# Point mutants of a nanobody against a Spo0E-like protein

The target is the Spo0E-like sporulation regulatory protein from Bacilli.

Target sequence: MLGLLVSEREVKEIEYLIKRELEEILFDIEDSRIDSVVKDTMQQRYRVLYQLFRRIASHQDVLRYLPRDKLY

Starting nanobody, numbered sequentially along the chain: EVQLVESGGGLVKPGGSLRLSCAASGRTFSFYTYAWFRQAPGKEREFVSAISFFGRTLYADSVKGRFTISRDNAKNSLYLQMNSLRAEDTAVYYCAATTNLFIIASESTYEYWGQGTLVTVSS

A model of the two together, with the target as the first chain:
């Protein structure tokens, strides 16, 4: 377990970056040309990033990005 | 709530190009995902393309390489550049918007719709 100290401005930047990546994964998973093994890796990445995101995000955003059982 | 108005439809010859615009107005939040759908006569409405708030794009296989979706968040405008047009691209084109992040290629995901603009590709 590693600790990190961040400023309020840094937290906002991290939040923005995570939102961007979560939405990019959701778009990519809809792409019919992406192999199913790659989609499984994207889904795993999504869940890891989402758990980090919920530590800093608003309650509304936590609910908005909540992953479904299977993303594709 | 957002209101969507398409423009730029018309008659074009095969191989030609056309640029569609969609103006969003009302109480617009910049977090919308925007999409284009189309409906040919006698067919179900089908997904054409979508663009996220962050600019990530998705295309139907039938249009990829020929169509380009873009958005201008400052102007709340959505665009579809259509190149190398074919007769089978003839349809009414609709812009649509949603705050939903999941299943973005399904028309049932979209909450707000424009009235449509007709594109006819004919000799």
């Amino acid at each position: 377990m590693l600790g990190l100290l961040v400023s309020e401005r840094e937290v906002k930047e991290i939040e923005y970056l995570i939102k961007r990546e979560l939405e990019e994964i959701l778009f990519d998973i809809e792409d019919s040309r992406i192999d199913s093994v790659v989609k499984d890796t994207m889904q795993q990445r999504y869940r890891v990033l989402y758990q980090l995101f919920r530590r800093i995000a608003s309650h509304q955003d936590v609910l908005r990005y909540l992953p479904r059982d299977k993303l594709y | 709530e957002v209101q969507l108005v398409e423009s730029g439809g018309g008659l074009v010859k095969p191989g030609g190009s056309l640029r569609l615009s969609c103006a969003a107005s009302g109480r617009t939040f910049s977090f919308y995902t925007y999409a284009w759908f189309r409906q040919a006569p006698g067919k179900e409405r089908e997904f054409v393309s979508a663009i996220s708030f962050f600019g990530r794009t998705l295309y139907a296989d039938s249009v990829k390489g020929r169509f380009t979706i873009s958005r201008d968040n400052a102007k709340n405008s959505l665009y579809l550049q259509m190149n190398s047009l074919r007769a089978e691209d003839t349809a009414v084109y609709y812009c649509a918007a949603t705050t939903n992040l999941f299943i973005i290629a399904s028309e049932s995901t979209y909450e707000y719709w424009g009235q449509g603009t007709l594109v006819t590709v004919s000799s």

All structures and binding outcomes here are computed predictions, untested by experiment.

## A105K

In the models, A105K in CDR3 appears to boost binding. The alanine holds target E30 only through a backbone hydrogen bond. Lysine keeps that bond, lies against E30 and adds a hydrogen bond to its main chain. No salt bridge appears, so the gain probably owes much to the longer reach. This mutant becomes the template, the best design so far and the one on which the next mutation is made.

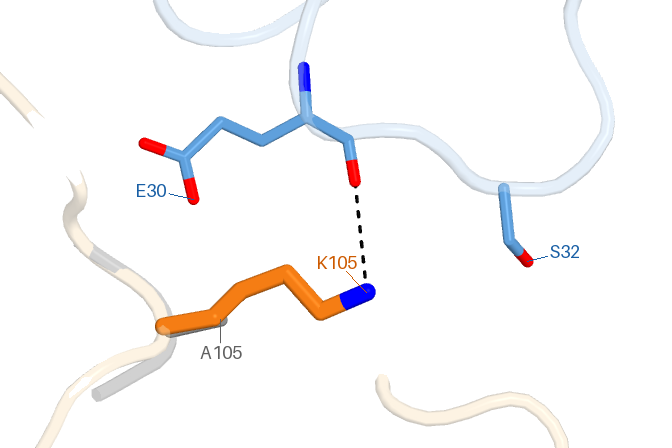
A105K beside target E30 and S32, with the old side chain gray, the new one orange and target residues blue. The close-ups each come from a single predicted structure, whose polar contacts are dashed; the description keeps to bonds found in a majority of the models.

## L101R

L101R, also in CDR3, likely disfavors complex formation. The leucine rests against target E23, R64 and Y65. Arginine forms a salt bridge with E23, but brings its positive charge close to R64. Binder F31 also loses its backbone bond to target R64, and binder T33 comes off target F27. These costs seem to outweigh the new ion pair, and leucine stays.

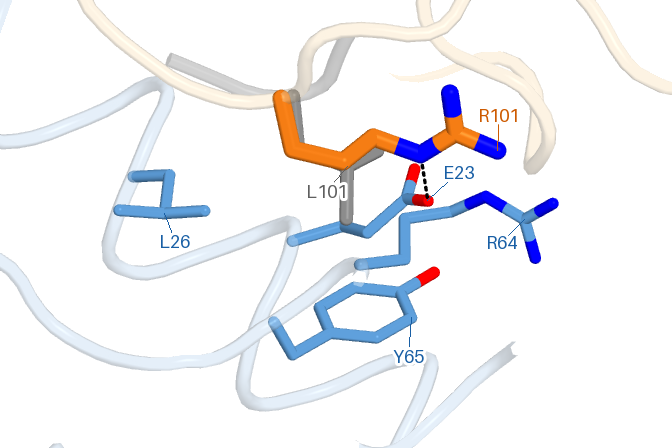
L101R with target E23, L26, R64 and Y65.

## K105N

Introducing K105N sharply decreases predicted affinity. Where lysine packs and hydrogen-bonds against target E30, the asparagine mutant cannot be placed reliably on the target at all. Its shorter reach may contribute, but there are no contacts to explain so large a drop. The template keeps K105.

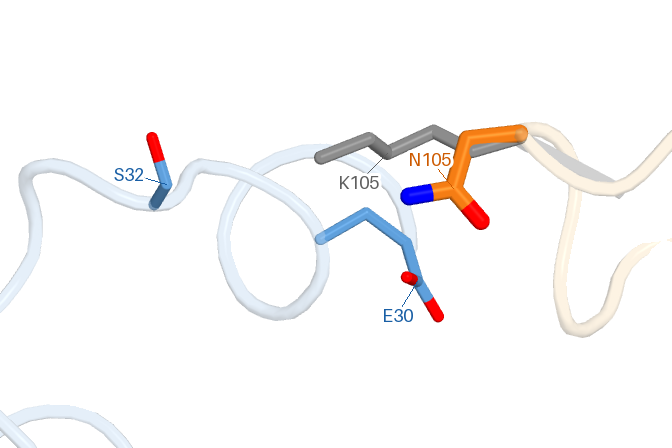
K105N with target E30 and S32.

## L101D

With L101D, the nanobody is expected to bind far less tightly, and no dependable model of the complex emerges. Aspartate plausibly gives up the leucine's nonpolar contact with target R64 and Y65 while setting a negative charge beside target E23. The mutation is dropped.

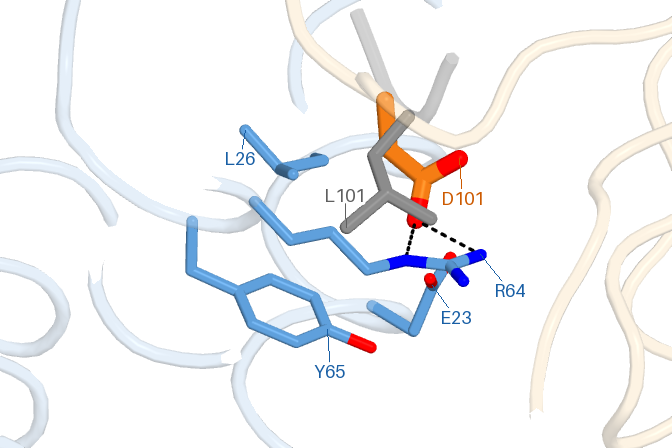
L101D among target E23, L26, R64 and Y65.

## I103L

The CDR3 mutation I103L appears neutral in the predictions. Both isomers hydrogen-bond to target E30 through the backbone, an interaction that should care little about where the side chain branches. The template retains isoleucine.

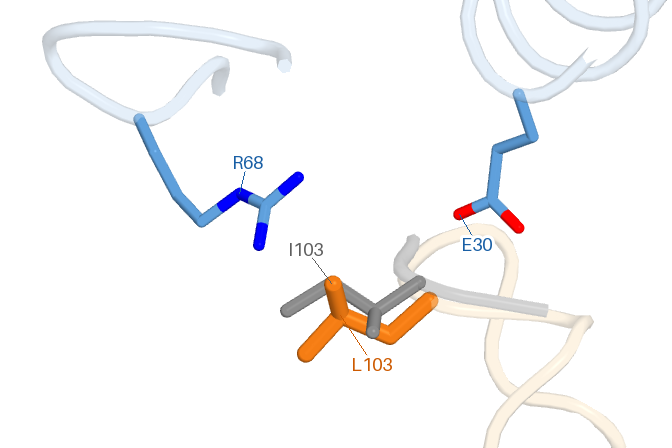
I103L with target E30 and R68.

## K105G

K105G is predicted to disfavor complex formation. Glycine preserves the backbone bond to target E30 but loses the lysine's packing and its additional hydrogen bond. These are the contacts that A105K brings in, which supports the idea that the side chain itself is useful here. Lysine stays.

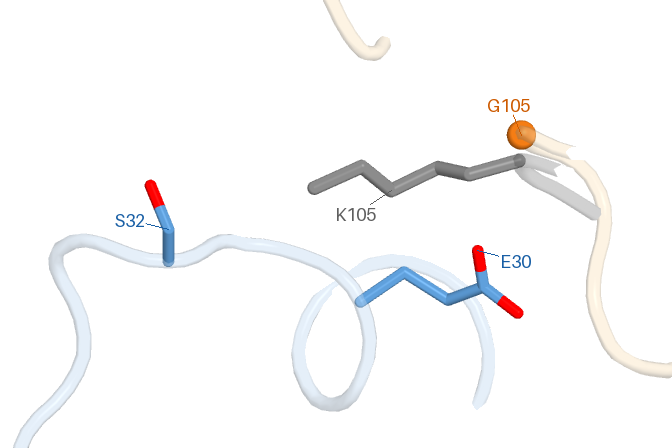
K105G near target E30 and S32.

## F31E

Putting F31E into CDR1 greatly increases computed affinity. Phenylalanine offers only a backbone hydrogen bond to target R64. Glutamate keeps it and forms salt bridges with target K19 and R64, so the likely explanation is an acid meeting a basic patch that the ring leaves unused. Elsewhere, binder F29 settles against target R64, and binder I103 trades its backbone bond to target E30 for contact with target Y72. This mutant is the new template.

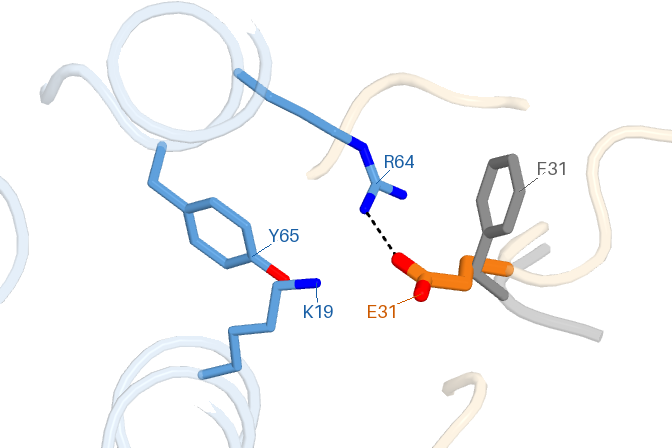
F31E with target K19, R64 and Y65.

## L58P

After L58P in CDR2, the nanobody is predicted to bind much less tightly. Leucine spans target F27, E30 and D31, whereas proline reaches only F27. The interface also shifts: binder S52 and F54 gain hydrogen bonds to target E23, while binder A50, D61 and L101 lose their contacts with target F27, S32 and E23, respectively. Proline may be distorting the strand that carries it. The template is unchanged.

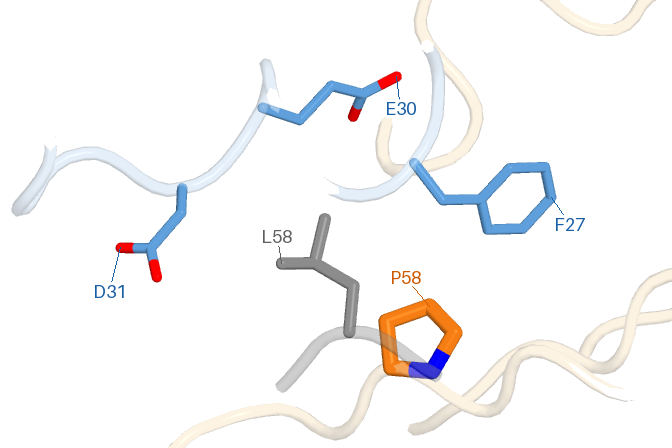
L58P with target F27, E30 and D31.

## I103G

By the calculations, I103G makes little difference to binding. Removing the side chain loses the contact with target Y72. The glycine backbone picks up a hydrogen bond to target E30 as the backbone of binder K105 gives one up. The Y72 contact therefore looks dispensable, but with nothing gained, I103 remains.

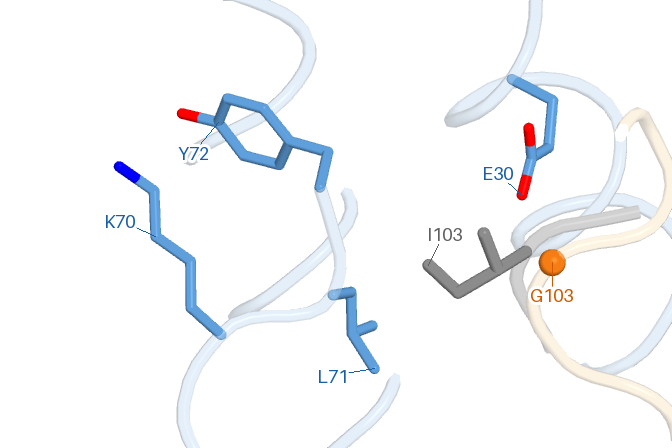
I103G with target E30, K70, L71 and Y72.

## A50M

A50M in CDR2 likely disfavors complex formation strongly. The alanine's methyl group sits directly against target F27, and with methionine there is no trustworthy bound arrangement to inspect. The simplest inference is that the larger side chain takes space the target's ring needs. Alanine is kept.

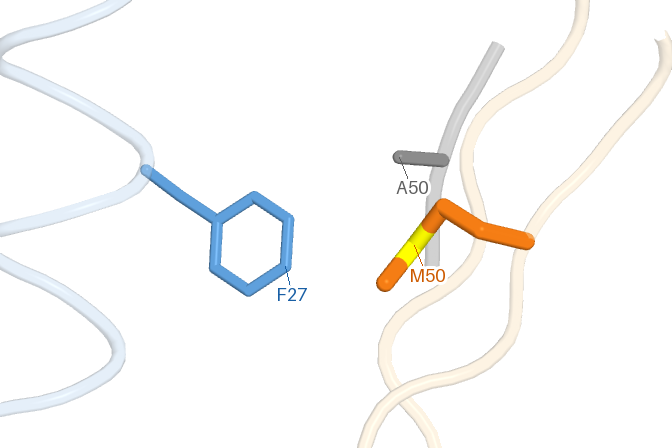
A50M beside target F27.

## L58N

Introducing L58N lowers modelled affinity. Asparagine hydrogen-bonds to the main chain of target F27 but gives up the leucine's packing across F27, E30 and D31. Binder K64 gains a salt bridge to target D31, and binder I103 regains its backbone bond to target E30. In CDR1, however, E31 loses its salt bridges and F29 leaves target R64. The new polar contacts apparently cannot cover these losses, so L58 stays.

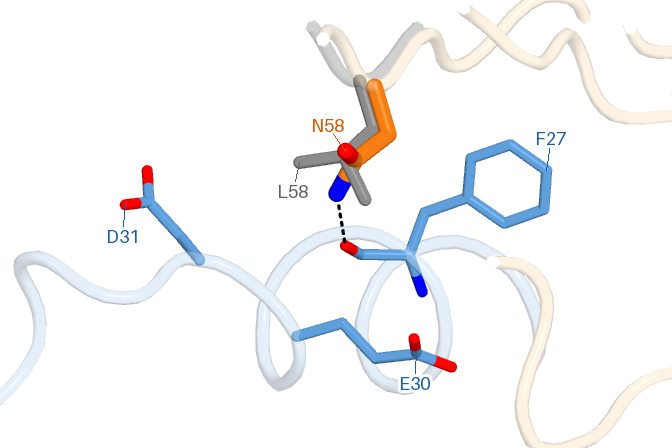
L58N near target F27, E30 and D31.

## F53Q

With F53Q in CDR2, the nanobody is expected to bind more tightly. Phenylalanine only grazes target E23, while glutamine lies against it and makes a hydrogen bond. An amide is a natural partner for a carboxylate, which probably explains the gain even though binder F29 loses contact with target R64. The mutation joins A105K and F31E in the template.

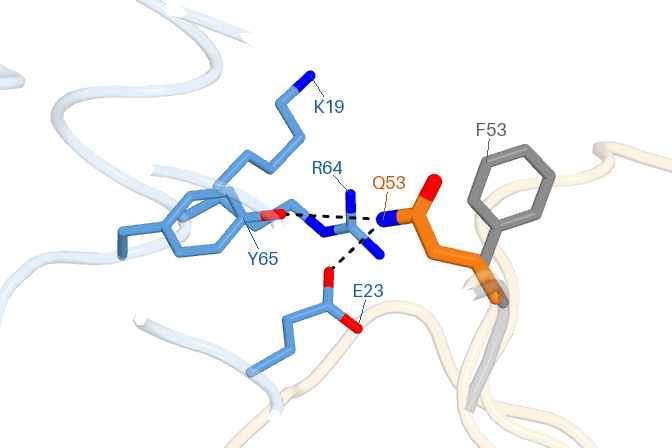
F53Q with target K19, E23, R64 and Y65.

## Q53L

In the models, Q53L appears to compromise binding. Leucine is close to glutamine in size, but its side chain cannot hydrogen-bond, and like phenylalanine it hardly meets target E23. With both hydrophobic residues faring worse, the polar group looks like the important feature. The template keeps Q53.

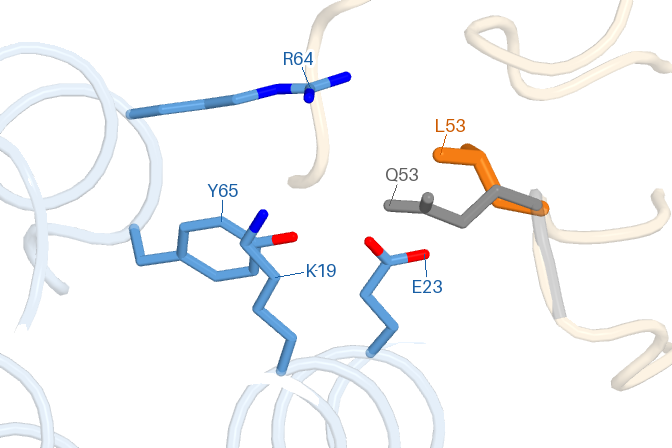
Q53L among target K19, E23, R64 and Y65.

## L58M

L58M likely leaves complex formation about as favorable as before. Methionine still covers target F27, though it loses E30 and D31, and binder D61 no longer bonds to target S32. Proline also retains only F27 and does far worse, so that contact alone cannot decide the outcome. A flexible, leucine-sized hydrophobe may be what counts. Leucine remains in the template.

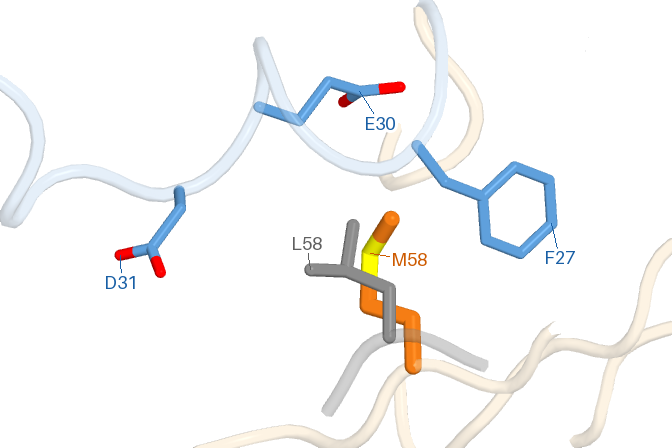
L58M beside target F27, E30 and D31.

## F54N

Bringing F54N into CDR2 decreases predicted affinity. The ring lies along a target helix, over Y16, K19, R20 and E23, and asparagine replaces that broad contact with a hydrogen bond to E23. Binder E31 also loses its backbone bond to target R64, and binder R56 and L101 slip off target E24 and E23, respectively. Binder I103 recovers its bond to target E30, seemingly too little to compensate. F54 is retained.

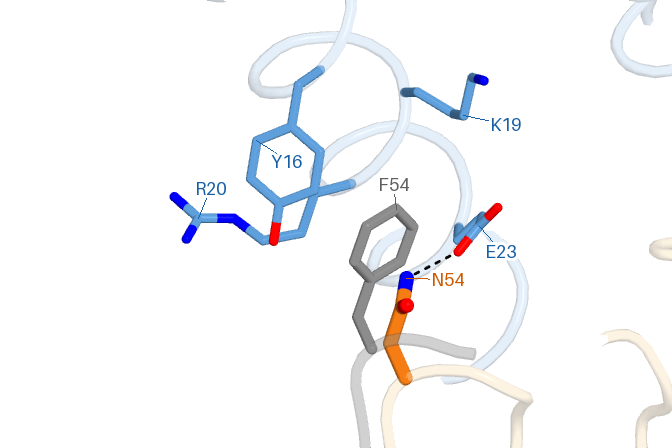
F54N with target Y16, K19, R20 and E23.

## I104V

Following I104V in CDR3, the nanobody is predicted to bind about as tightly as the template. Valine preserves both the packing against target F27 and the backbone bond to target E30, while binder I103 gains contact with target L71. The isoleucine's extra carbon seems to add little, and the template stands.

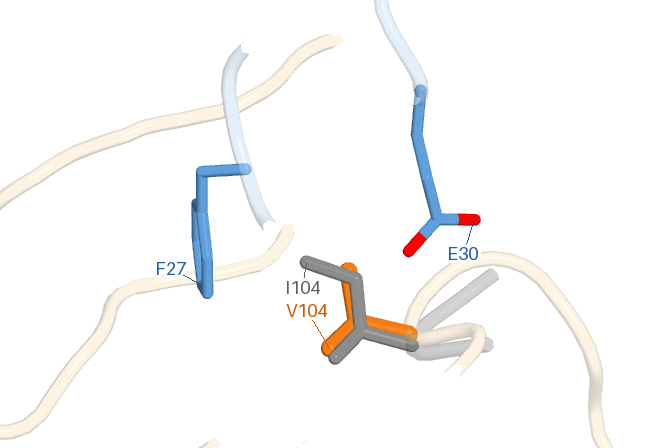
I104V with target F27 and E30.

## T99E

Judging by the predictions, T99E in CDR3 is neutral. Threonine and glutamate make the same backbone hydrogen bond to target R64, and the new carboxylate forms no salt bridge. Merely placing an acid near this arginine is apparently not enough. T99 stays.

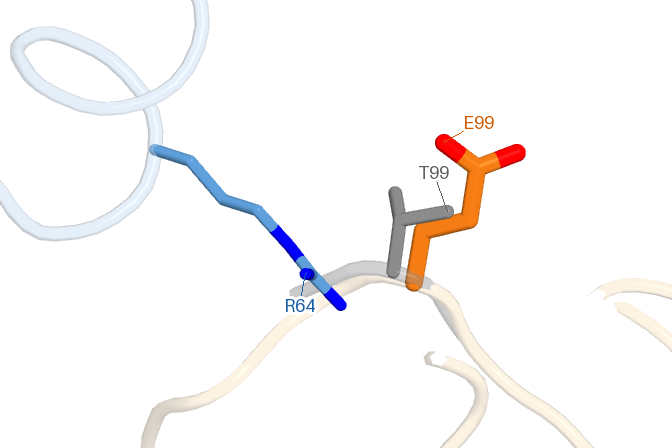
T99E beside target R64.

## F54S

F54S is predicted to disfavor complex formation heavily. Serine makes no lasting contact with the helical surface that the ring covers. Binder Q53 also lets go of target E23, and binder E31 loses its backbone bond to target R64, although binder I103 regains its own to target E30. Asparagine at least holds E23 and spares the neighboring glutamine, which may be why it costs less. The template keeps phenylalanine.

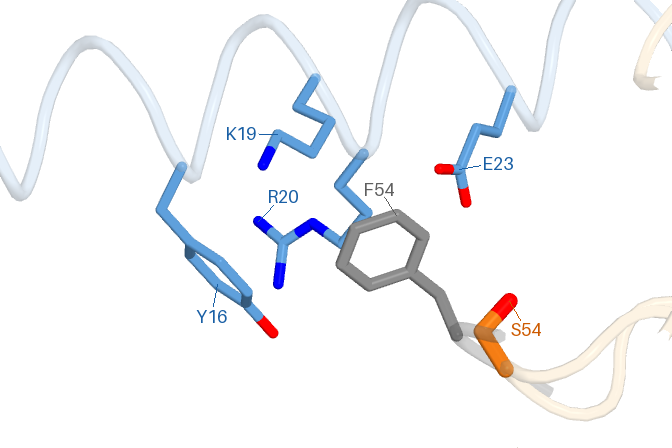
F54S near target Y16, K19, R20 and E23.

## I51W

Introducing I51W into CDR2 reduces computed affinity. Neither residue does more than brush target F27, so the effect is probably indirect. Binder F102 loses its packing against target L26, Y46 and Y65. Binder R56 gains a salt bridge to target D31, and binder L101 and I104 pick up target L26 and E30, respectively. The bulky indole may shift how the loops sit, at the expense of F102. The mutation is not kept.

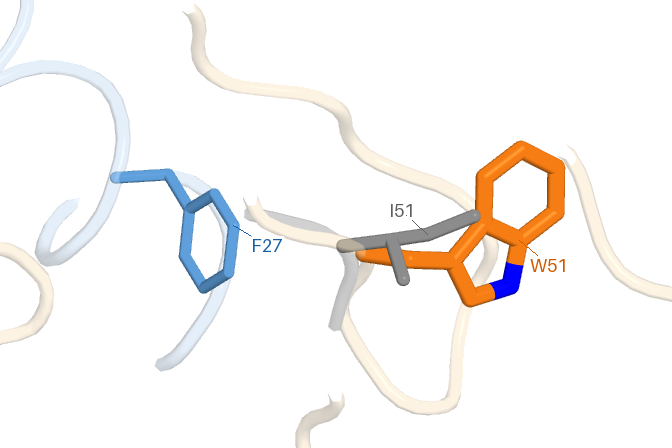
I51W with target F27.

## A105K, F31E and F53Q together

The best design overall carries A105K, F31E and F53Q. It is predicted to bind far better than the starting nanobody, and its interface is modelled with confidence.

Final sequence: EVQLVESGGGLVKPGGSLRLSCAASGRTFSEYTYAWFRQAPGKEREFVSAISQFGRTLYADSVKGRFTISRDNAKNSLYLQMNSLRAEDTAVYYCAATTNLFIIKSESTYEYWGQGTLVTVSS

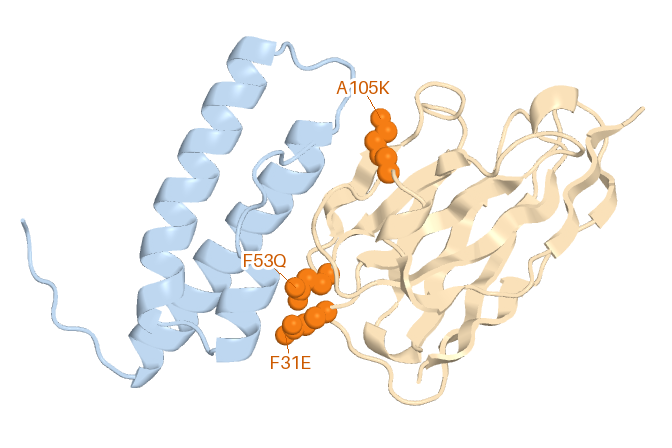
The final complex, with the target pale blue, the binder pale orange and the side chains from F31E, F53Q and A105K as orange spheres.

The predictions favor a binder that covers the target's helices with well-fitted nonpolar side chains. Target F27 is surrounded by binder T33, A50, S52, R56, L58 and I104, with R56 also pairing with target D28. Here the models prefer a small residue at 50, leucine or methionine at 58, and isoleucine or valine at 104. They also favor phenylalanine at 54, across target Y16, K19, R20 and E23, and leucine at 101, against target E23, R64 and Y65. Binder F102 packs broadly over target L26, Y46, Y65 and the following loop, though it is never itself mutated.

Polar side chains are favored where they reach a specific partner: lysine at 105 for target E30, glutamine at 53 for target E23, and glutamate at 31 near target K19 and R64. The glutamate gives the largest predicted gain, but its salt bridges are absent from the final model, so general charge complementarity is a safer reading than any fixed ion pair. Binder positions 99 and 103 tolerate the substitutions tried.

The predictions argue against bulk at binder positions 50 and 51, proline or asparagine at 58, either charge at 101, a hydrophobe at 53, a small polar residue at 54, and a short side chain at 105. Against this target, they reward a new hydrogen bond or salt bridge when it adds to the existing packing, and disfavor one gained at that packing's expense.